# A nanobody interface on a Rickettsia BNR repeat-like protein

The target is a BNR repeat-like domain protein from Rickettsia argasii, possibly a single domain of it. The site combines strands and loops and is largely hydrophobic, with some basic residues.

Target sequence: MSSNPQIFQKGYRGFIQPTLVTGDSQNKIIMLVRPRKTDPLIPTYIHRSMSLDKGIHWNNLEPINLLNPDSAIDAINLSSNTLLLAYNRVINHLKSRNILSLAISYDEGLNYYPIIIKNSIYPEGDIEYSNILSEEYSYPAIIMNPDNNEIHVIYTFNRINLKHKVFQLLPK

Starting nanobody: QVQLVESGGGLVQPGGRLRLSCAASGFTTLNYVLQWYRQSPGTERELVAAIYIGINLVDYGDSVKGRFTISRDNAKTTVYLEMNSLKPEDTATYYCSAYQDDVDYWGRGTQVTVSS

A model of the two together, with the target as the first chain:
């Protein structure tokens, strides 16, 4: 697979908007990309590639076990093997951006365990609960402040406003 | 079999403090989130605090931020909610909830009443 391969499986018309995290060695970079969908009814997945040579060569894109509703993602390292991914969670394989969530991987982005951050069950601070399925939470940006162990997520709300959510990491 | 057992509720004066406990058992991995919700009669449930057990990531509802603190005892798999500077509007049934692998688990709830 080349450094920017395009794979056209059923329901896909490309991969865009990558995010990068580091691997467990100095030259190892992990790339996560969102799909571009052709049919909203066909499930599509976030894909992963890896470079062992600082991004000169990349292996084939492979799906990870997280659906994607044609929407942007962002990821950070929490440690060399552990990464945190912000993404839109999909329920019932429908195209939707009404749930913004986090997922964690302990193995450089191969396997993921979802975390719920906004609109998981009963969201707060928005217009009305009755409109929760009509809300859009998209284009996350995520950083970690190592000085105070805060995780900051900023995202677009309903394509008009920016919202900011802060999570705290507690010592073990 | 997953079990969530709340305790620590009670009657307290405004400005007082309480500590709620949720004993969680039956989880085979640490990849779950434990949450405190509260509900007053005639209202919808409100998220109070959450902790993702595997990484100790915590979050708070806006109405309690700075007053409530969530923590855990790793050895006993118990999660605590320290409630300080309690107000009458904090009066509610407080529920411990957990979420893992698309399954919601709920405790029976514990009553907190803040009144003079």
């Amino acid at each position: 697979m080349s450094s920017n391969p395009q794979i056209f499986q059923k329901g896909y018309r490309g991969f865009i908007q990558p995010t990068l995290v580091t691997g467990d060695s100095q030259n190892k970079i992990i790339m996560l990309v969102r799909p571009r969908k052709t049919d909203p009814l066909i499930p599509t997945y976030i894909h992963r590639s890896m470079s062992l040579d600082k991004g000169i060569h990349w292996n084939n894109l492979e799906p990870i076990n997280l659906l994607n509703p044609d929407s942007a993602i962002d990821a950070i390292n929490l440690s060399s093997n552990t990464l945190l991914l912000a993404y839109n969670r999909v329920i019932n394989h429908l195209k939707s951006r009404n749930i913004l969530s986090l997922a964690i991987s302990y193995d450089e982005g191969l396997n993921y365990y979802p975390i719920i951050i906004k609109n998981s069950i009963y969201p707060e601070g928005d217009i009305e609960y009755s409109n929760i399925l009509s809300e859009e939470y998209s284009y996350p940006a995520i950083i970690m402040n190592p000085d105070n162990n805060e995780i900051h997520v900023i995202y677009t709300f309903n394509r008009i406003n920016l919202k900011h959510k802060v999570f705290q990491l507690l010592p073990k | 079999q997953v079990q969530l057992v709340e305790s620590g509720g009670g009657l307290v004066q405004p400005g007082g403090r309480l500590r709620l406990s949720c004993a969680a058992s039956g989880f085979t991995t640490l990849n779950y989130v434990l949450q405190w919700y509260r509900q007053s009669p005639g209202t919808e449930r409100e998220l109070v605090a959450a902790i993702y057990i595997g990484i100790n990531l915590v979050d708070y509802g806006d109405s309690v931020k700075g007053r409530f603190t969530i923590s855990r005892d790793n050895a006993k798999t118990t999660v605590y909610l320290e409630m300080n500077s309690l107000k009458p509007e904090d009066t509610a049934t407080y529920y411990c909830s957990a979420y893992q692998d698309d399954v919601d688990y709920w405790g029976r709830g514990t009553q907190v009443t803040v009144s003079s």

Numbering is sequential along each chain rather than by an antibody scheme. Every structure and binding effect described here is a computational prediction, not a measurement. Each mutant is made from and compared with the template, the best design so far, and its changes are kept only if it improves on it.

## CDR2 and its neighbours

The first mutant is V58T in CDR2, where the valine lies against target Q168 and L170 and forms a backbone hydrogen bond with Q168. It is less likely to bind, by the model, and has no reliable pose. Threonine has a similar shape, so its polarity may be the difficulty.

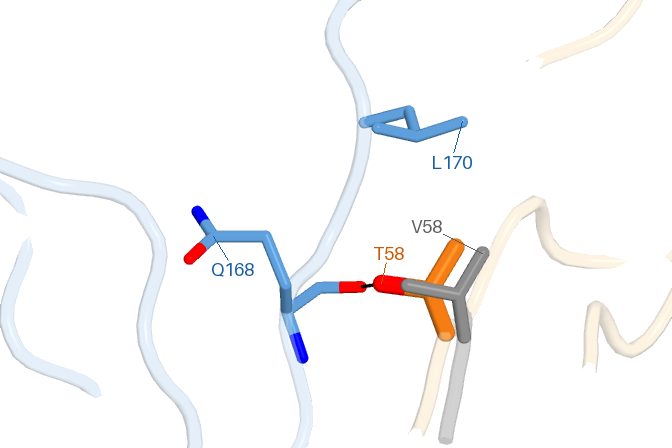
V58T beside target Q168 and L170, with the old side chain gray, the new one orange and target residues blue. The close-ups each come from a single predicted structure, whose polar contacts are dashed; only those that persist from model to model count as bonds in the text.

The next mutant combines L57I and D59T. Binder L57 contacts target I151, F167 and L169, while D59 touches F167 and forms a salt bridge with K165. Predicted affinity is far lower, and the pose is uncertain. Altered branching at 57, the lost charge at 59, or both could be responsible.

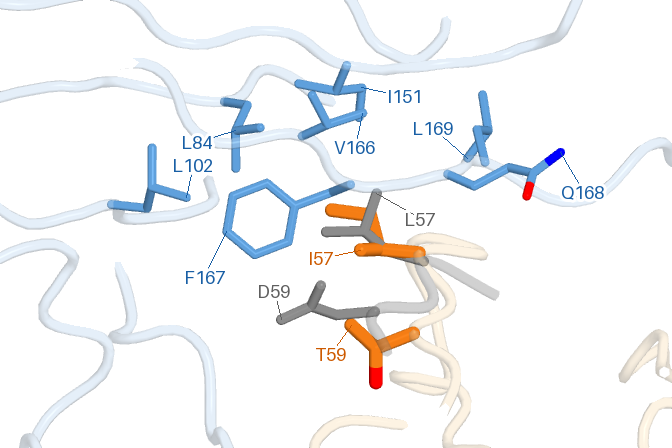
L57I and D59T near target I151, F167 and L169.

Q35E gives a negative charge to a CDR1 residue with no steady target contact. The change is predicted to be strongly deleterious. The model settles on no complex, and the template's contacts do not explain why.

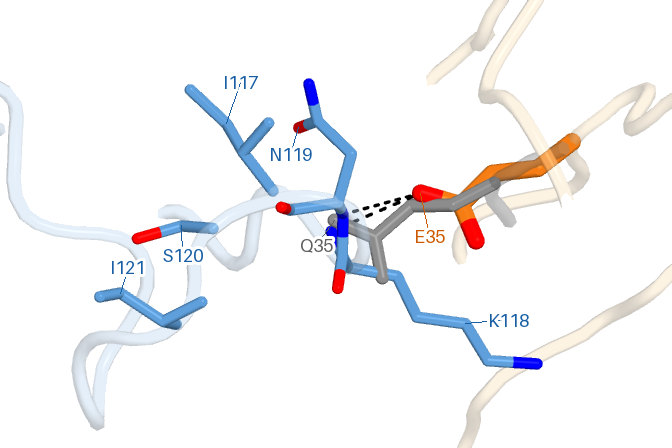
Q35E near target I117, K118 and N119.

Y52F in CDR2 and Y99D in CDR3 replace tyrosines that rest on target I115 and I116, respectively. This mutant is far more likely to bind, by the model, and becomes the template. F52 touches I104 as well as I115, and D99 forms a salt bridge with target K118. Binder V33 and A50 now reach I117, and Q35 hydrogen-bonds to the K118 backbone. Shedding a hydroxyl among isoleucines and placing an acid by a lysine are both plausible gains, but their shares cannot be separated.

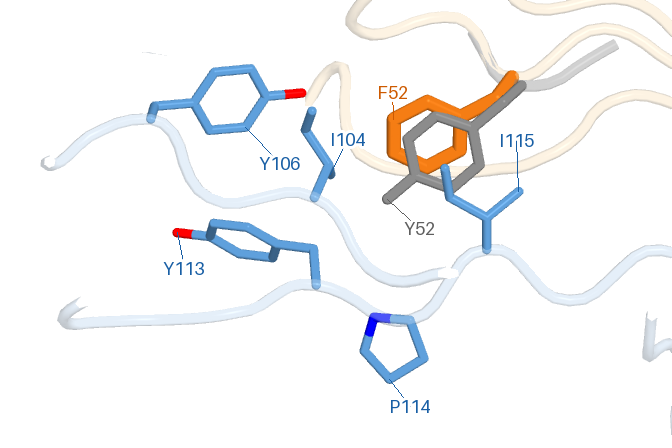
Y52F beside target I104 and I115.

I55S replaces a CDR2 isoleucine lying against target I104 and L169, and the accompanying D59F removes the acid that pairs with K165 and touches F167. The pair is predicted to be strongly deleterious. In an altered pose, S55 hydrogen-bonds to target Y106 and F59 meets F167 and L169. These contacts apparently cannot replace the isoleucine's packing and the salt bridge.

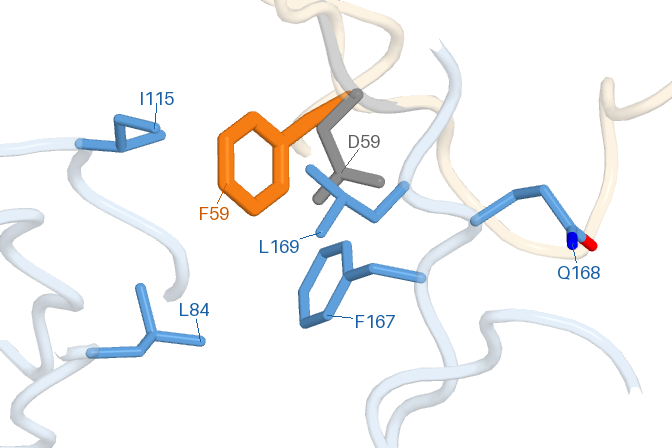
D59F near target F167 and L169, with the old binder laid onto the new pose.

F52S shrinks the side chain that covers target I104 and I115. Predicted affinity is lower. Serine only grazes I115, and the binder loses the N31 hydrogen bond to target Y106, the I55 contact with L169 and the D99 salt bridge. The ring probably helps seat the surrounding loops.

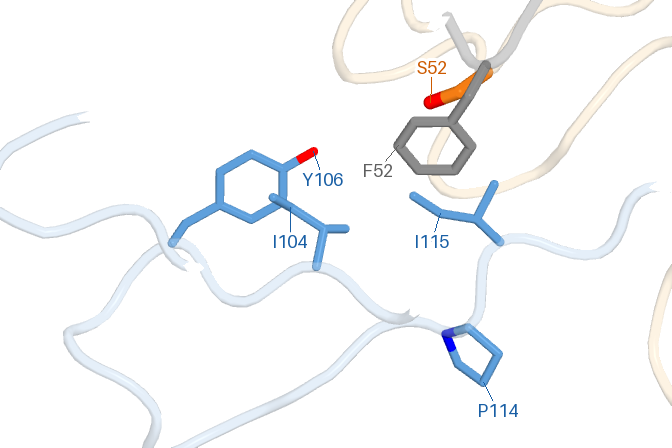
F52S beside target I104 and I115.

L57F and D59F put aromatic rings where leucine contacts target I115, F167 and L169 and aspartate pairs with K165. The model makes this mutant less likely to bind. The pose shifts, leaving F57 on L169 and F59 on I115 and L169. Added hydrophobic bulk seems a poor exchange for the original fit and charge pair.

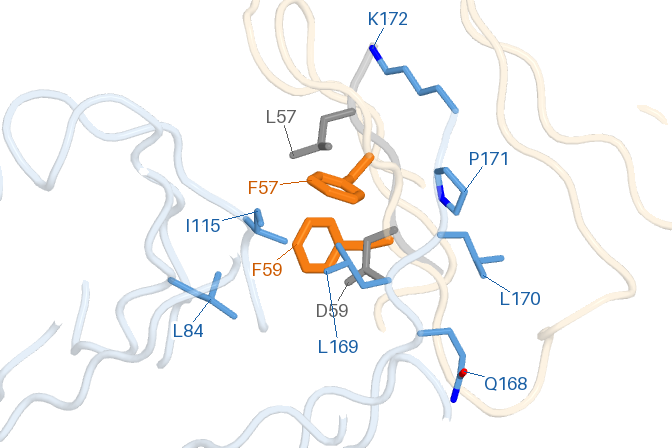
L57F and D59F near target I115 and L169, with the old binder laid onto the new pose.

## The margins of the site

The next mutant carries N56D and D102Y. In CDR2, N56 touches target L170 and shares a backbone hydrogen bond with it; in CDR3, D102 has no steady contact in this template, though it initially paired with target R89. The combination is predicted to be beneficial, and both changes are kept. D56 preserves the asparagine's contacts, while Y102 hydrogen-bonds to R89 and lies against R89, P114 and I116. That added surface is the likelier explanation, although neither change is tested alone.

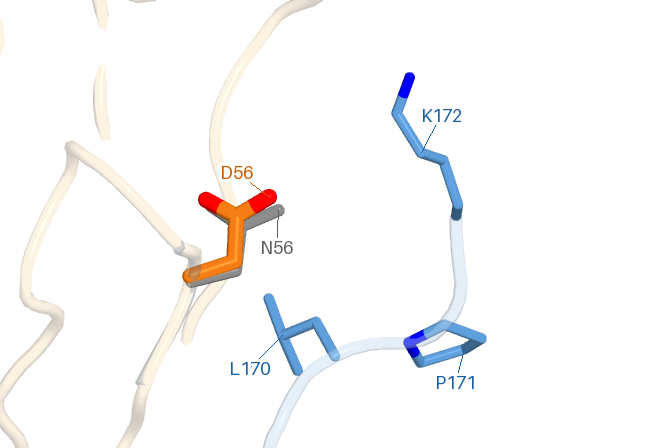
N56D beside target L170, P171 and K172.

In CDR1, N31I replaces an asparagine that touches target Y106 and Y113 and hydrogen-bonds to Y106. The mutant is far less likely to bind, by the model. No dependable pose emerges, perhaps because isoleucine cannot supply the hydrogen bond.

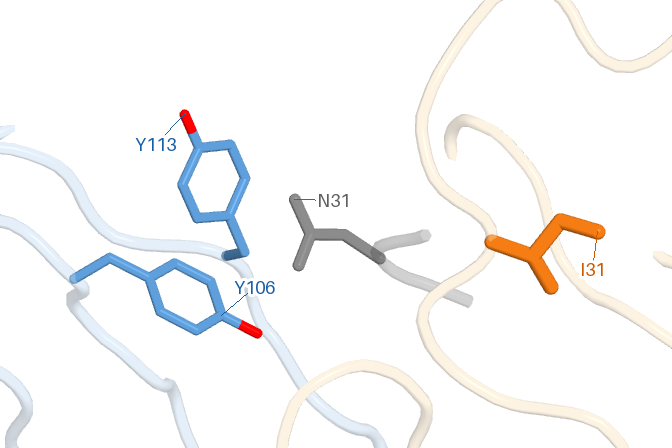
N31I beside target Y106 and Y113.

I55P alters the CDR2 residue resting on target I104, Y106 and L169. Predicted affinity falls sharply, and the binder's placement is uncertain. Proline offers less hydrophobic reach and restricts the backbone, either of which could upset the loop.

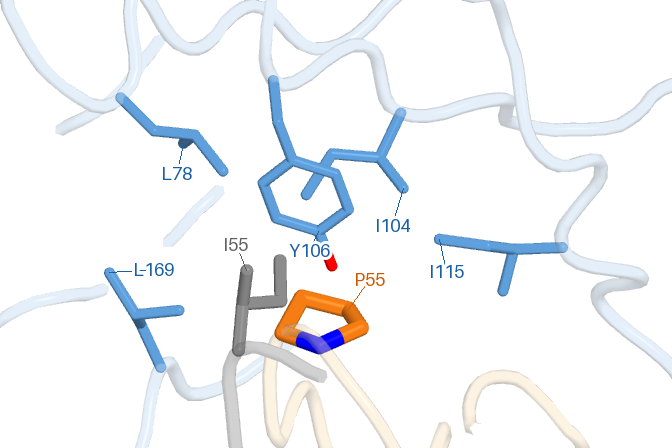
I55P among target I104, Y106 and L169.

N31F offers a ring to target Y106 and Y113 in place of the hydrogen-bonding amide. It is predicted to be strongly deleterious. F31 touches both tyrosines, but the hydrogen bond is gone, as are the contacts of binder V33 with I117, F52 with I104, and Y37 with the K118 backbone. Together with N31I, this suggests that the position needs a small polar group.

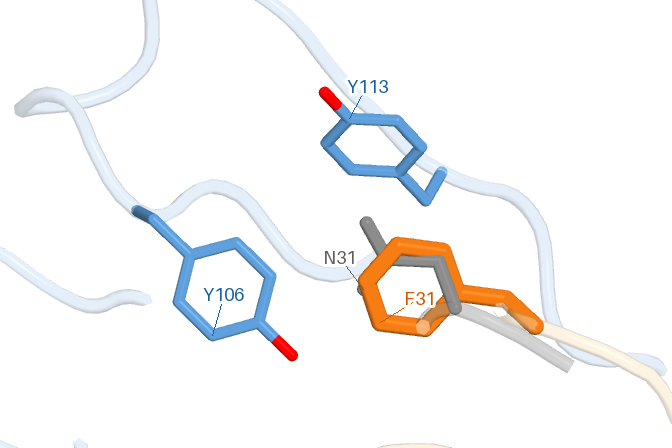
N31F beside target Y106 and Y113.

## The centre of the site

L57Y enlarges the leucine nestled among target I115, F167 and L169. By the model, binding becomes far less likely, with no trustworthy pose. Leucine's shape may be the key, since the mutants containing isoleucine or phenylalanine here also fare worse, albeit with a second change.

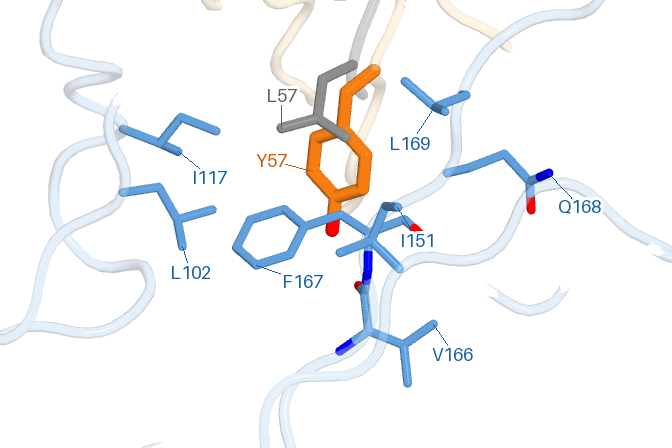
L57Y near target F167 and L169, with the mutant laid onto the template's pose.

V58W enlarges the valine beside target Q168 and L170, while D99Y restores tyrosine where aspartate touches I116 and pairs with K118. Predicted affinity is much lower, and the complex is poorly defined. Crowding at 58 and loss of the salt bridge are both possible causes.

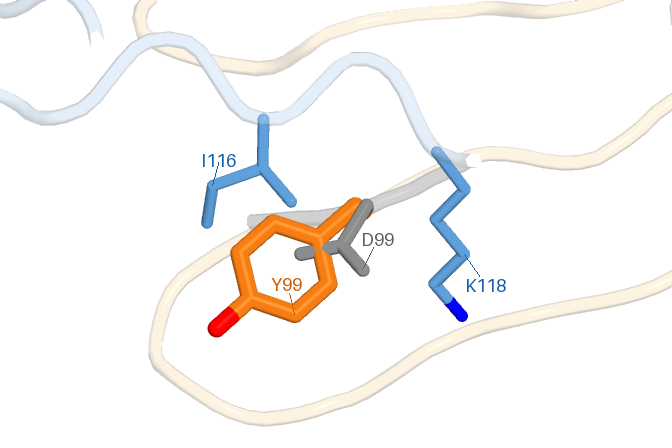
D99Y near target I116 and K118, with the mutant laid onto the template's pose.

F52W and V58S enlarge the ring on target I104 and I115 and shrink the side chain on Q168 and L170. Together they are predicted to be strongly deleterious, and the model cannot place the binder with assurance. Tryptophan may be too large, and serine may share threonine's unsuitable polarity.

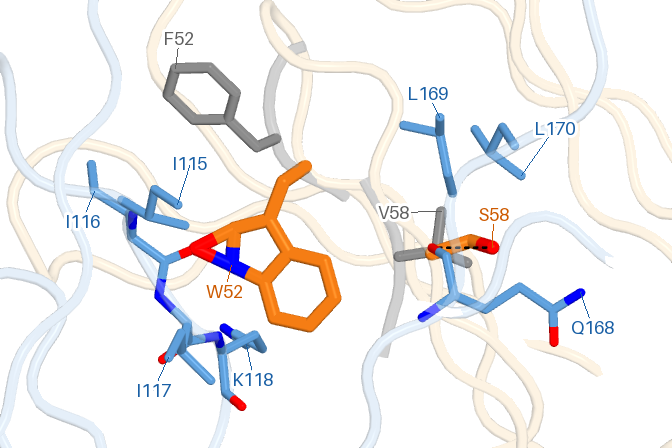
F52W and V58S near target I115, Q168 and L170.

## The CDR1 face

V33T adds a hydroxyl to a side chain contacting target I115, I116 and I117. Predicted affinity is higher, and this mutant becomes the template. T33 keeps only the I116 contact but hydrogen-bonds to that residue's backbone. The same swap that is unfavorable at 58 probably succeeds here because the hydroxyl finds a partner.

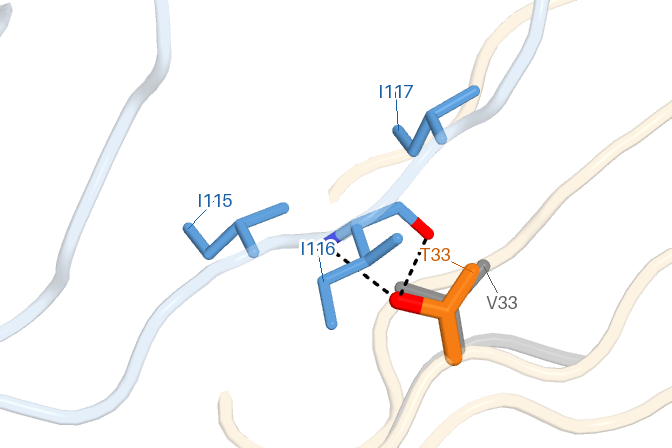
V33T beside target I115, I116 and I117.

L30D makes a leucine with no steady target contact acidic. The change is predicted to be neutral and is not kept. Aspartate also finds no steady partner, consistent with a position outside the interface.

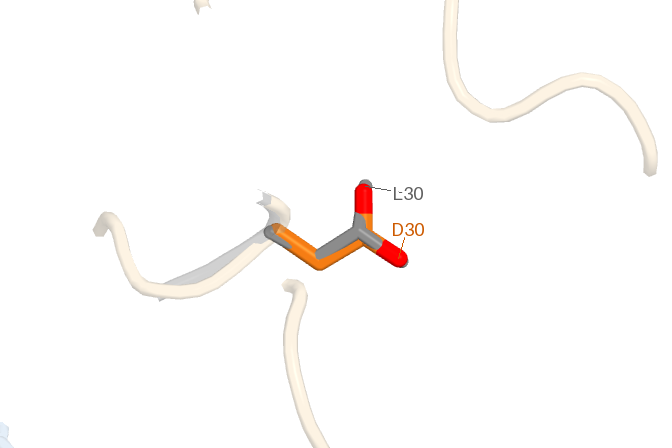
L30D, with no target residue close enough to be drawn.

## The interface as a whole

The best design carries V33T, Y52F, N56D, Y99D and D102Y. By the model it is far more likely to bind than the starting nanobody, and its interface is predicted with confidence.

Final sequence: QVQLVESGGGLVQPGGRLRLSCAASGFTTLNYTLQWYRQSPGTERELVAAIFIGIDLVDYGDSVKGRFTISRDNAKTTVYLEMNSLKPEDTATYYCSADQDYVDYWGRGTQVTVSS

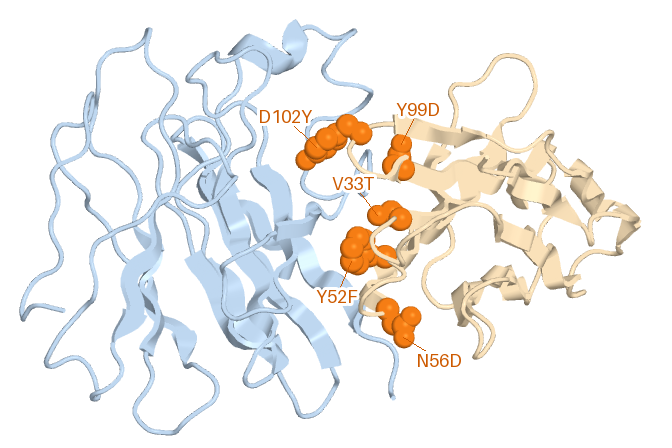
The final complex, with the target pale blue, the binder pale orange and side chains that differ from the start as orange spheres.

The predictions favor a closely fitted hydrophobic centre in CDR2. Binder F52, I55 and L57 cover the patch formed by target I104, I115, I151, F167 and L169, and A50 meets I117. Binder D56 and V58 form backbone hydrogen bonds with target L170 and Q168, with a small nonpolar side chain preferred at 58.

Around this centre, they favor polar groups with specific partners: binder N31 with target Y106, T33 with the I116 backbone, and Q35 with the K118 backbone. Binder acids face target lysines, D59 at K165 and D99 and D104 at K118, while the ring of Y102 covers R89, P114 and I116.

The changes to avoid, on these predictions, are hydrophobic residues at binder position 31, an acid at 35, serine at 52, proline at 55, tyrosine at 57 and threonine at 58. Removing the acid at 59 or 99 also looks unfavorable, although that evidence comes only from double mutants.